Mutating an antibody Fv against an LprI-like domain

The surface covered by the antibody was mostly helical, with a short stretch of loop, and it mixed aromatic and aliphatic side chains with charges of both signs. It belonged to a lysozyme inhibitor LprI-like N-terminal domain-containing protein from Alphaproteobacteria, of which the sequence here may be a single domain. All the structures and changes in binding described below were computed, and none was measured.

Target sequence: MTTLATLTLLIAAAPAPAQEWNCENPLTQSEMNYCAHQDYKKSDARLNEVWSRAAADAKARDADNTDMDDGRPGYFETLLEGQRSWLAYRDAHCRMEGYEARGGSLEPLLVATCKDHLTQLRSAELEALLETY

Starting Fv sequences: VH: DVQLQESGPSLVKPSQTLSLTCSVTGDSVTRGEWSWIRKFPGNRLEYMGYVDKGGDTYYNPSLKSRISITRDTSKNQYYLDLNSVTTEDTATYYCANLDKGYWGQGTLVTVSA VL: DIVLTQSPATLSVTPGNSVSLSCRASQSIYHDFHWYQQKSHESPRLLIKYVDDLNSGIPSRFSGSGSGTDFTLSINSVETEDFGMYFCQQRDGHTITFGGGTKLEIK

The predicted pose of the binder on its target:
């Protein structure tokens, strides 16, 4: 009696090469998902820029108003509280929008599109705060 | 002059609930955000959750089914309950206010049969 | 889920030299990013808050910089009291994560 011992070799798959698509005319779901994610990355980078200015402005206003003590939070603390709440809202809301296609290949597109939109709106809100002052 | 002090058992059996108290002096648990953080063997820090100034709680998603954070404003304390513990929950537990940089001294909790 | 990756894991330095510790985030962070020091048998100590704000009582040889996904803690002229663990920490909404740490040790 010959016993065959099967040795299963686990081969780690090499990472796939990064794909670069022209997002002017995406045709497949994979292309659309990639392009929607790229749009979100751009709006996220814009929000980083605007946030840096808004944070600096709020800190400067705190320094200029050190004599005002009405027991309420300062400008930066208040701005930060708003940003923290907005991030939680964005992620939960966009998860819910993605659930229109829950578990499918469309879900990442819906999430990224939602995040891109809400991130653009947040940048505009912060810019409006800076323009007023 | 702000102090945070953890208290509770140093040994808990598997499947039981780990319960800790943070006593706060020099500030109020109704101001800011009051967290629990743990440090595993090997120096890995893990955020567990916090209670905010209004009493709302927010948890690390990896713990959400097992964790409860509560507070008692009259005693100026807040609490951690971690259900169904295993040996992987052995860690040093800290209470903290991260925004203000306040930390307790930490308490080692060992989960062992 | 924002993952913070600190490098190097261990950094050996002769006192008096300057060093930089790196923390890379898997996603952009909006200035809600902080640095901690932890020495043996001590609690973590907040060094730098909001990327570049030196915490009260922290020596000016510590500084922070960075934006987006790349953040740096710099220690100008390391002193013997600076040896220990250094952690980065971020907040994304209500979710807080820590880096794996960098051990700063004497060369």
């Amino acid at each position: 009696m010959t016993t065959l011992a099967t040795l299963t070799l686990l081969i780690a798959a090499a990472p796939a090469p990064a794909q670069e698509w022209n997002c002017e005319n995406p045709l497949t779901q994979s292309e659309m998902n990639y392009c929607a994610h790229q749009d979100y990355k751009k709006s996220d980078a814009r929000l980083n820029e605007v946030w840096s200015r808004a944070a600096a402005d709020a800190k400067a206003r705190d320094a200029d108003n050190t004599d005002m003590d009405d027991g309420r939070p300062g400008y930066f603390e208040t701005l930060l509280e708003g940003q923290r709440s907005w991030l939680a809202y964005r992620d939960a809301h966009c998860r819910m929008e993605g659930y229109e296609a829950r578990g499918g290949s469309l879900e990442p597109l819906l999430v990224a599109t939602c995040k891109d939109h809400l991130t653009q709106l947040r940048s505009a809100e912060l810019e409006a705060l800076l323009e007023t002052y | 002059d702000v102090q945070l002090q953890e208290s509770g058992p140093s040994l808990v059996k598997p499947s039981q609930t780990l319960s800790l108290t943070c006593s706060v002096t020099g500030d109020s648990v109704t101001r800011g955000e009051w967290s629990w953080i743990r440090k595993f063997p090997g120096n890995r820090l893990e955020y567990m959750g916090y209670v905010d100034k209004g009493g709302d709680t927010y948890y690390n998603p990896s713990l959400k089914s097992r964790i409860s954070i509560t507070r008692d404003t009259s005693k100026n304390q807040y609490y951690l309950d971690l259900n169904s513990v295993t040996t992987e929950d052995t860690a040093t537990y800290y209470c903290a206010n991260l925004d203000k940089g306040y930390w307790g001294q930490g308490t080692l909790v060992t989960v062992s049969a | 889920d924002i993952v913070l990756t600190q490098s190097p894991a261990t950094l050996s330095v002769t006192p008096g030299n300057s060093v930089s510790l790196s923390c890379r985030a898997s996603q952009s962070i909006y200035h809600d990013f902080h640095w901690y020091q932890q020495k043996s048998h001590e609690s973590p100590r907040l060094l730098i808050k909001y990327v570049d704000d030196l915490n009260s009582g922290i020596p000016s040889r510590f500084s922070g910089s960075g934006s987006g996904t790349d953040f740096t803690l710099s220690i100008n002229s390391v002193e013997t009291e600076d040896f220990g663990m250094y952690f980065c920490q971020q907040r994304d909404g209500h979710t807080i994560t820590f880096g794996g740490g960098t051990k700063l040790e004497i060369k």

Antibody residues carry the prefix H: for the heavy chain or L: for the light chain, and target residues have no prefix. Numbering runs sequentially along each chain. Each mutant was made from the current lead and compared with it, beginning with the starting Fv, which could not be placed on the target with confidence.

The first mutant combined L:Tyr50Trp in CDR-L2 with L:Asp92Tyr in CDR-L3, and its predicted binding was much stronger. A defined complex emerged, with L:Trp50 lying against Phe76 and Leu80. L:Tyr92 packed on Leu87 and Asp91 and hydrogen-bonded to Arg90 and Asp91. Tyrosine suits such a mixed patch because it offers both a nonpolar ring and a polar tip, whereas the original aspartate might have been repelled by Asp91. The gain could not be divided between the mutations, and both were carried into the current lead.

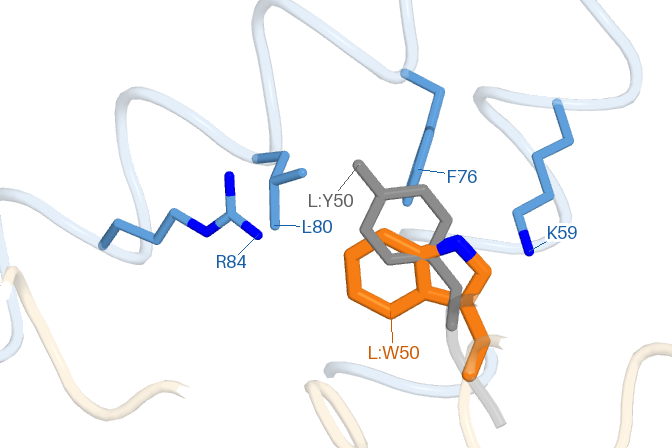
L:Tyr50Trp is shown near Lys59, Phe76, Leu80 and Arg84, with the old side chain in gray, the new one in orange and target residues in blue. Each close-up shows one of several predicted models, with close polar atoms joined by dashes; the discussion ignores those that don't recur across predictions.

L:Tyr30Pro in CDR-L1, together with L:Gly93Asp in CDR-L3, weakened predicted binding. L:Tyr30 had hydrogen-bonded to Asp44 and Arg90 while resting on Asp44, Leu47, Asn48 and Leu87. Proline kept only the contact with Leu87. L:Asp93, like the glycine before it, merely grazed the target, and L:Trp50 picked up a contact with Trp51. Losing the tyrosine was the likelier cause, although the mutations were not separated. Neither was kept.

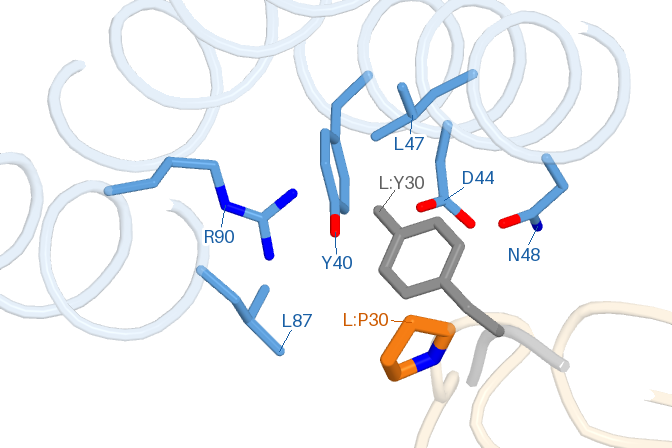
L:Tyr30Pro is shown with Tyr40, Asp44, Leu47, Asn48, Leu87 and Arg90.

With L:Tyr30Phe and L:Tyr92Glu, predicted binding was far weaker, and no reliable complex was obtained. Both tyrosines had hydrogen-bonded to Arg90 and packed on Leu87. Phenylalanine lacks the hydroxyl, while glutamate lacks the ring and would bring a negative charge toward Asp91. Either could have done the damage, and the pair was discarded.

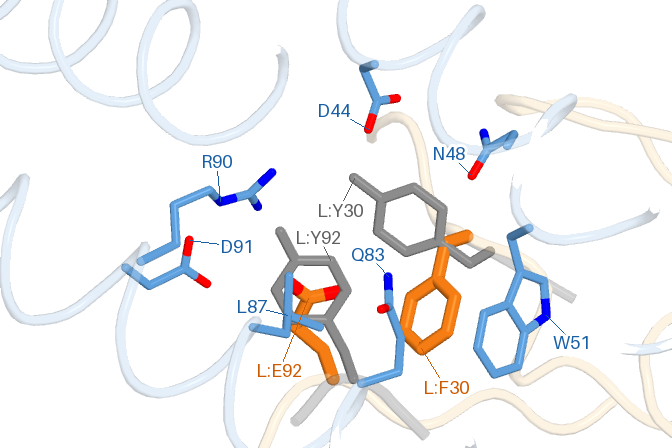
L:Tyr30Phe and L:Tyr92Glu are shown with Asp44, Asn48, Trp51, Gln83, Leu87, Arg90 and Asp91.

Pairing L:Arg91His with L:Tyr92Ser in CDR-L3 left predicted binding about the same. L:Arg91 had packed against Arg84, putting like charges close together. Histidine, which is usually neutral, kept that packing and added a hydrogen bond. Serine, however, lost the tyrosine's bonds to Arg90 and Asp91 and only brushed Leu87. Elsewhere, the backbone of H:Gly32 bonded to Glu77, and L:Tyr30 packed on Arg90. Gains and losses may have cancelled, and the current lead stayed as it was.

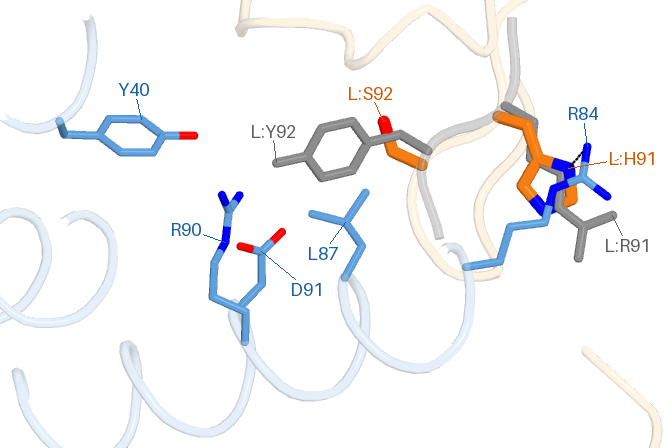
L:Arg91His and L:Tyr92Ser are shown with Tyr40, Arg84, Leu87, Arg90 and Asp91.

L:Ile29Val in CDR-L1 made no appreciable difference to predicted binding. The isoleucine had been in marginal contact with Asn48, and the shorter valine had no lasting contact with the target. There was apparently little to lose here, and the isoleucine was retained.

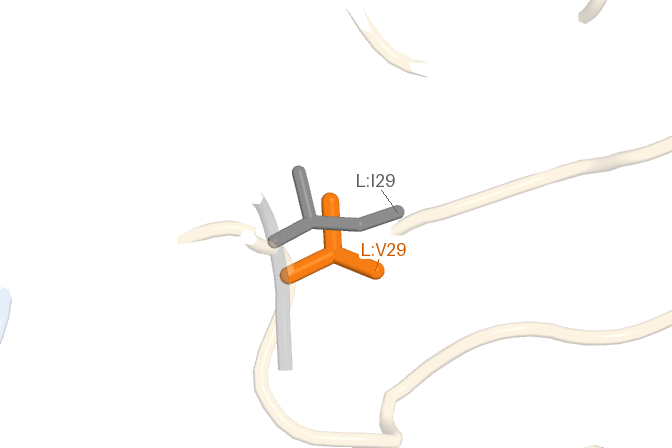
L:Ile29Val is shown alone, with no target residue near enough to draw.

Predicted binding became stronger with L:Asp53Glu in CDR-L2. Both acids formed a salt bridge with Lys59, but in the mutant L:His31 also hydrogen-bonded to Asn48. The extra methylene of glutamate may have let it reach the lysine while the neighboring CDR-L1 settled into a better position. This mutant became the current lead.

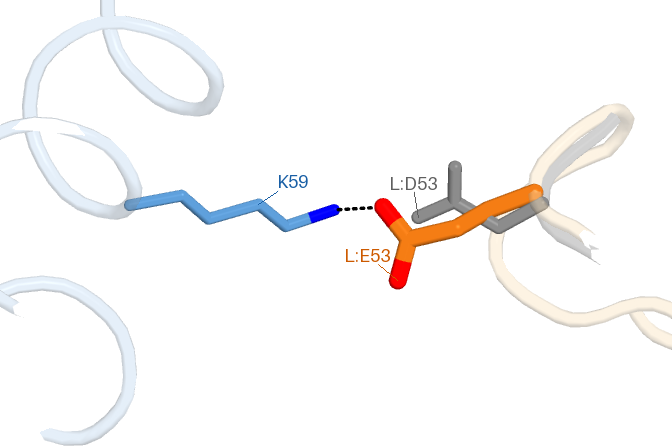
L:Asp53Glu is shown with Lys59.

L:Trp50Tyr and L:Arg91His together strengthened predicted binding. The restored tyrosine covered Phe76 and Leu80 as tryptophan had, so the larger ring was not needed for those contacts. L:His91 again replaced the like-charge pairing at Arg84 with a hydrogen bond, this time with L:Tyr92 intact. Relief of that repulsion was a plausible source of the gain, though a contribution from L:Tyr50 could not be excluded. The current lead took on both mutations.

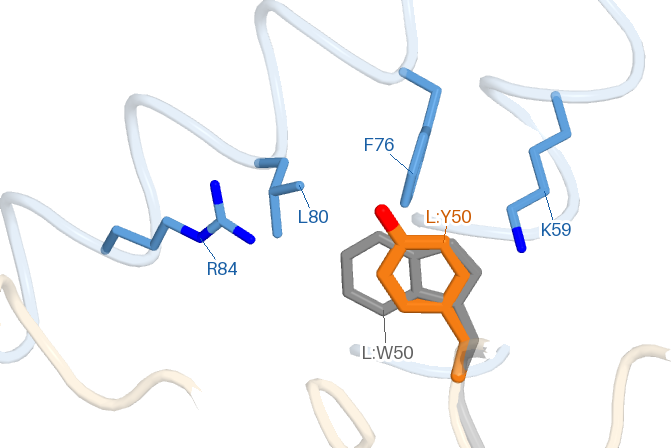
L:Trp50Tyr is shown with Lys59, Phe76, Leu80 and Arg84.

The mutant carrying L:Tyr50Leu and L:Gly93Phe was predicted to bind much more weakly. Leucine lost Phe76 and scarcely reached Leu80, while the new phenylalanine packed on Ala88. The whole Fv shifted. L:Ser28 gained a hydrogen bond to Asn48 and L:Tyr30 met Trp51 and Gln83, but the heavy chain lost its salt bridges, from H:Glu33 and H:Asp99 to Arg84 and from H:Lys53 to Glu81. Either the missing ring or the bulk added in place of glycine might have displaced the antibody, and neither mutation was kept.

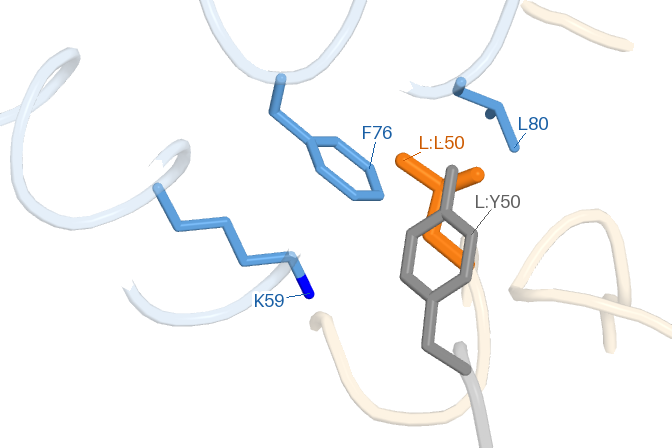
L:Tyr50Leu is shown with Lys59, Phe76 and Leu80.

L:Ser28Phe in CDR-L1, combined with L:Tyr50Ile, also gave far weaker predicted binding. L:Phe28 lay against Lys41 and Asp44 but could not replace the serine's hydrogen bond to Asp44. L:Ile50 touched Phe76 without Leu80, and the bond from L:His31 to Asn48 disappeared. Neither aliphatic residue at L:50 had spanned the patch as the aromatic rings did, although each came with a second mutation that might have shared the blame. The current lead was unchanged.

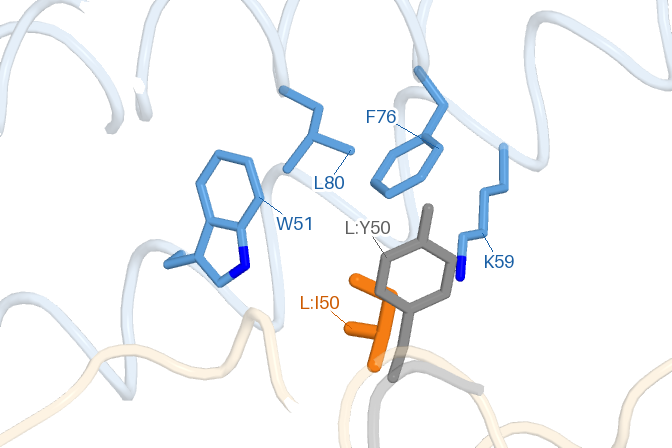
L:Tyr50Ile is shown with Trp51, Lys59, Phe76 and Leu80.

On its own, L:Tyr92Val made predicted binding weaker. Valine still packed on Leu87, but it lost the contact with Asp91 and the hydrogen bonds to Arg90 and Asp91. L:His31 also let go of Asn48. Nonpolar contact with Leu87 seemed unable to make up for these losses, and the tyrosine stayed.

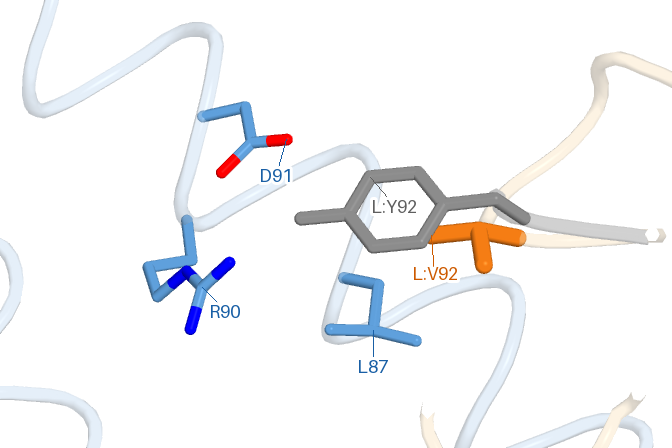
L:Tyr92Val is shown with Leu87, Arg90 and Asp91.

Weaker predicted binding followed L:His94Asp in CDR-L3. The histidine had rested on Ala88, whereas aspartate made no persistent contact. The H:Glu33 salt bridge to Arg84 and the L:His31 bond to Asn48 were lost too. A small charged group is a poor partner for an alanine methyl, and removing this support may have loosened the wider interface. The mutation was dropped.

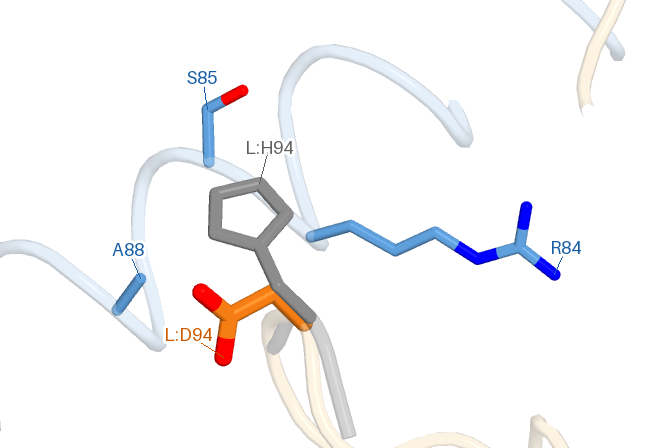
L:His94Asp is shown with Arg84, Ser85 and Ala88.

For L:Tyr92His, predicted binding was essentially unchanged. Histidine preserved the packing on Leu87 and a hydrogen bond to Asp91, though it lost the bond to Arg90. L:Tyr30 gained packing and a backbone hydrogen bond with Trp51. Set beside the valine result, this suggested that another polar ring could do much of the tyrosine's work. The current lead kept L:Tyr92.

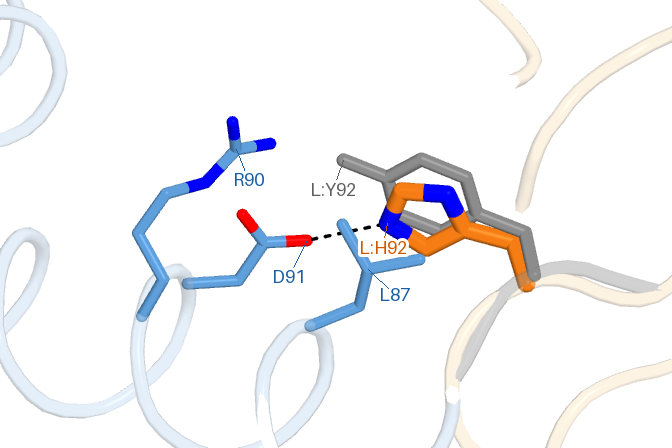
L:Tyr92His is shown with Leu87, Arg90 and Asp91.

Combining L:Glu53Trp with L:His94Ile made predicted binding much weaker and left the position of the Fv uncertain. Tryptophan could not reproduce the glutamate's salt bridge to Lys59, and isoleucine replaced the ring that had lain on Ala88. Without a dependable structure their effects could not be traced, and both were set aside.

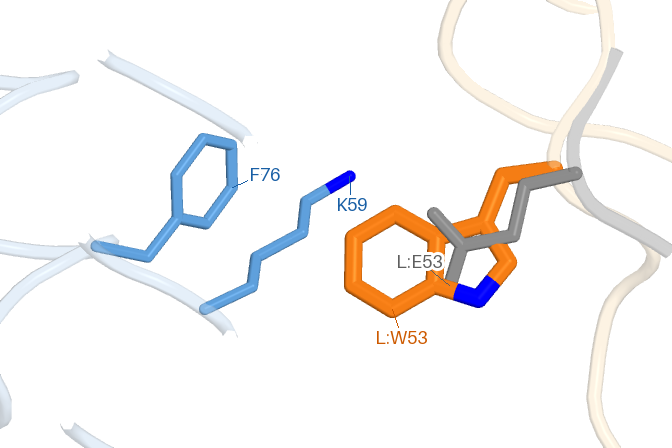
L:Glu53Trp is shown with Lys59 and Phe76, with the mutant laid onto the pose of the current lead.

H:Gly32Asp in CDR-H1 and L:Tyr92Ile together caused a large drop in predicted binding, with no trustworthy complex to inspect. The glycine had just touched Glu77, so aspartate would probably have brought acid close to acid. Isoleucine, like valine, had no polar group to offer Arg90 or Asp91. Both explanations remained possible, and neither mutation was adopted.

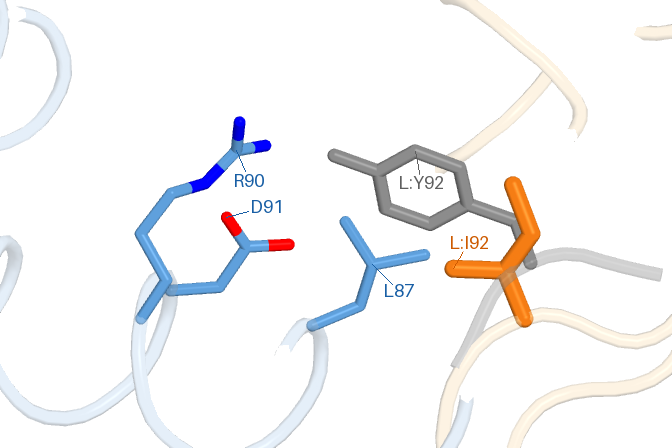
L:Tyr92Ile is shown with Leu87, Arg90 and Asp91.

The single mutation L:Asp32Gln in CDR-L1 left predicted binding far weaker. The aspartate's salt bridge to Arg84 became a hydrogen bond from glutamine, and the backbone of L:His91 gained a bond to the same arginine. The size of the loss implied that neutral hydrogen bonds were a poor substitute for a short, negatively charged side chain here. The aspartate was retained.

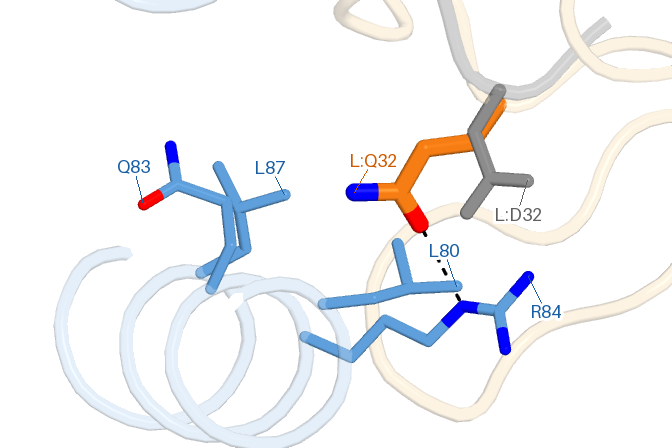
L:Asp32Gln is shown with Leu80, Gln83, Arg84 and Leu87.

When L:His31Tyr was joined with L:Asp32Tyr, predicted binding was much weaker and the Fv could no longer be placed reliably. L:His31 had bonded to Asn48 and packed on Trp51, and L:Asp32 had paired with Arg84. The glutamine mutant suggested that losing the charge could account for much of the drop, though adjacent tyrosines might also have crowded the interface. Neither was carried forward.

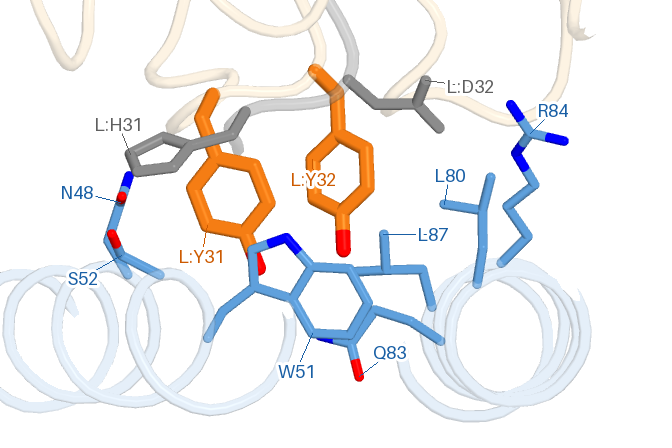
L:His31Tyr and L:Asp32Tyr are shown with Asn48, Trp51, Ser52, Leu80, Gln83, Arg84 and Leu87, with the mutant laid onto the pose of the current lead.

L:His31Phe with L:His94Asn gave weaker predicted binding. Phenylalanine kept the contact with Trp51 and reached Leu80, but it could not hydrogen-bond to Asn48. Asparagine made only glancing contact with Ala88. The added nonpolar packing apparently failed to offset what the histidines had supplied, and the current lead stood.

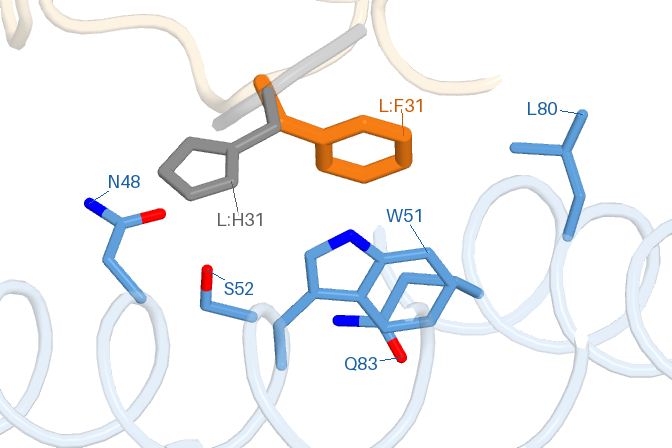
L:His31Phe is shown with Asn48, Trp51, Ser52, Leu80 and Gln83.

The best design overall was the one produced by L:Trp50Tyr and L:Arg91His. Since L:50 had returned to tyrosine, it differed from the starting Fv only by L:Asp53Glu, L:Arg91His and L:Asp92Tyr. Its predicted binding was much stronger than at the start, and its interface was modelled with moderate confidence.

Final Fv sequences: VH: DVQLQESGPSLVKPSQTLSLTCSVTGDSVTRGEWSWIRKFPGNRLEYMGYVDKGGDTYYNPSLKSRISITRDTSKNQYYLDLNSVTTEDTATYYCANLDKGYWGQGTLVTVSA VL: DIVLTQSPATLSVTPGNSVSLSCRASQSIYHDFHWYQQKSHESPRLLIKYVDELNSGIPSRFSGSGSGTDFTLSINSVETEDFGMYFCQQHYGHTITFGGGTKLEIK

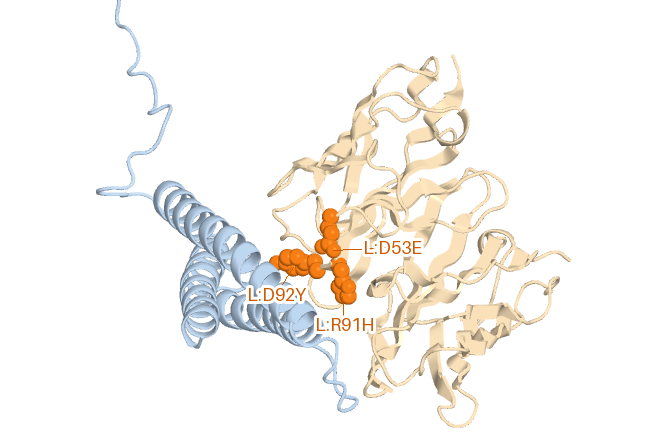
The final complex is shown with the target in pale blue, the Fv in pale orange and the side chains that differ from the start as orange spheres.

Above all, the predictions favored a binder that complemented the charge of Arg84. L:Asp32 had the clearest support, with H:Glu33 and H:Asp99 also forming salt bridges to that arginine, and histidine appeared a better neighbor than arginine at L:91. Further charge pairs joined H:Lys53 to Glu81 and L:53 to Lys59, where glutamate was preferred to aspartate.

Around these charges, the predictions favored rings, most of them also making hydrogen bonds: tyrosine at L:30 toward Asp44, Leu87 and Arg90, tyrosine or histidine at L:92 toward Leu87 and Asp91, and histidine at L:31 toward Asn48 and Trp51. An aromatic residue at L:50 covered Phe76 and Leu80, L:His94 rested on Ala88, and L:Ser28 bonded to Asp44. The clearest things to avoid were a neutral replacement for L:Asp32, valine at L:92 and aspartate at L:94. Less certainly, because the evidence came from paired mutations, the predictions also disfavored aliphatic residues at L:50, loss of the polar groups at L:28, L:30, L:31 or L:53, replacement of the glycines at L:93 and H:32, and acids facing Asp91.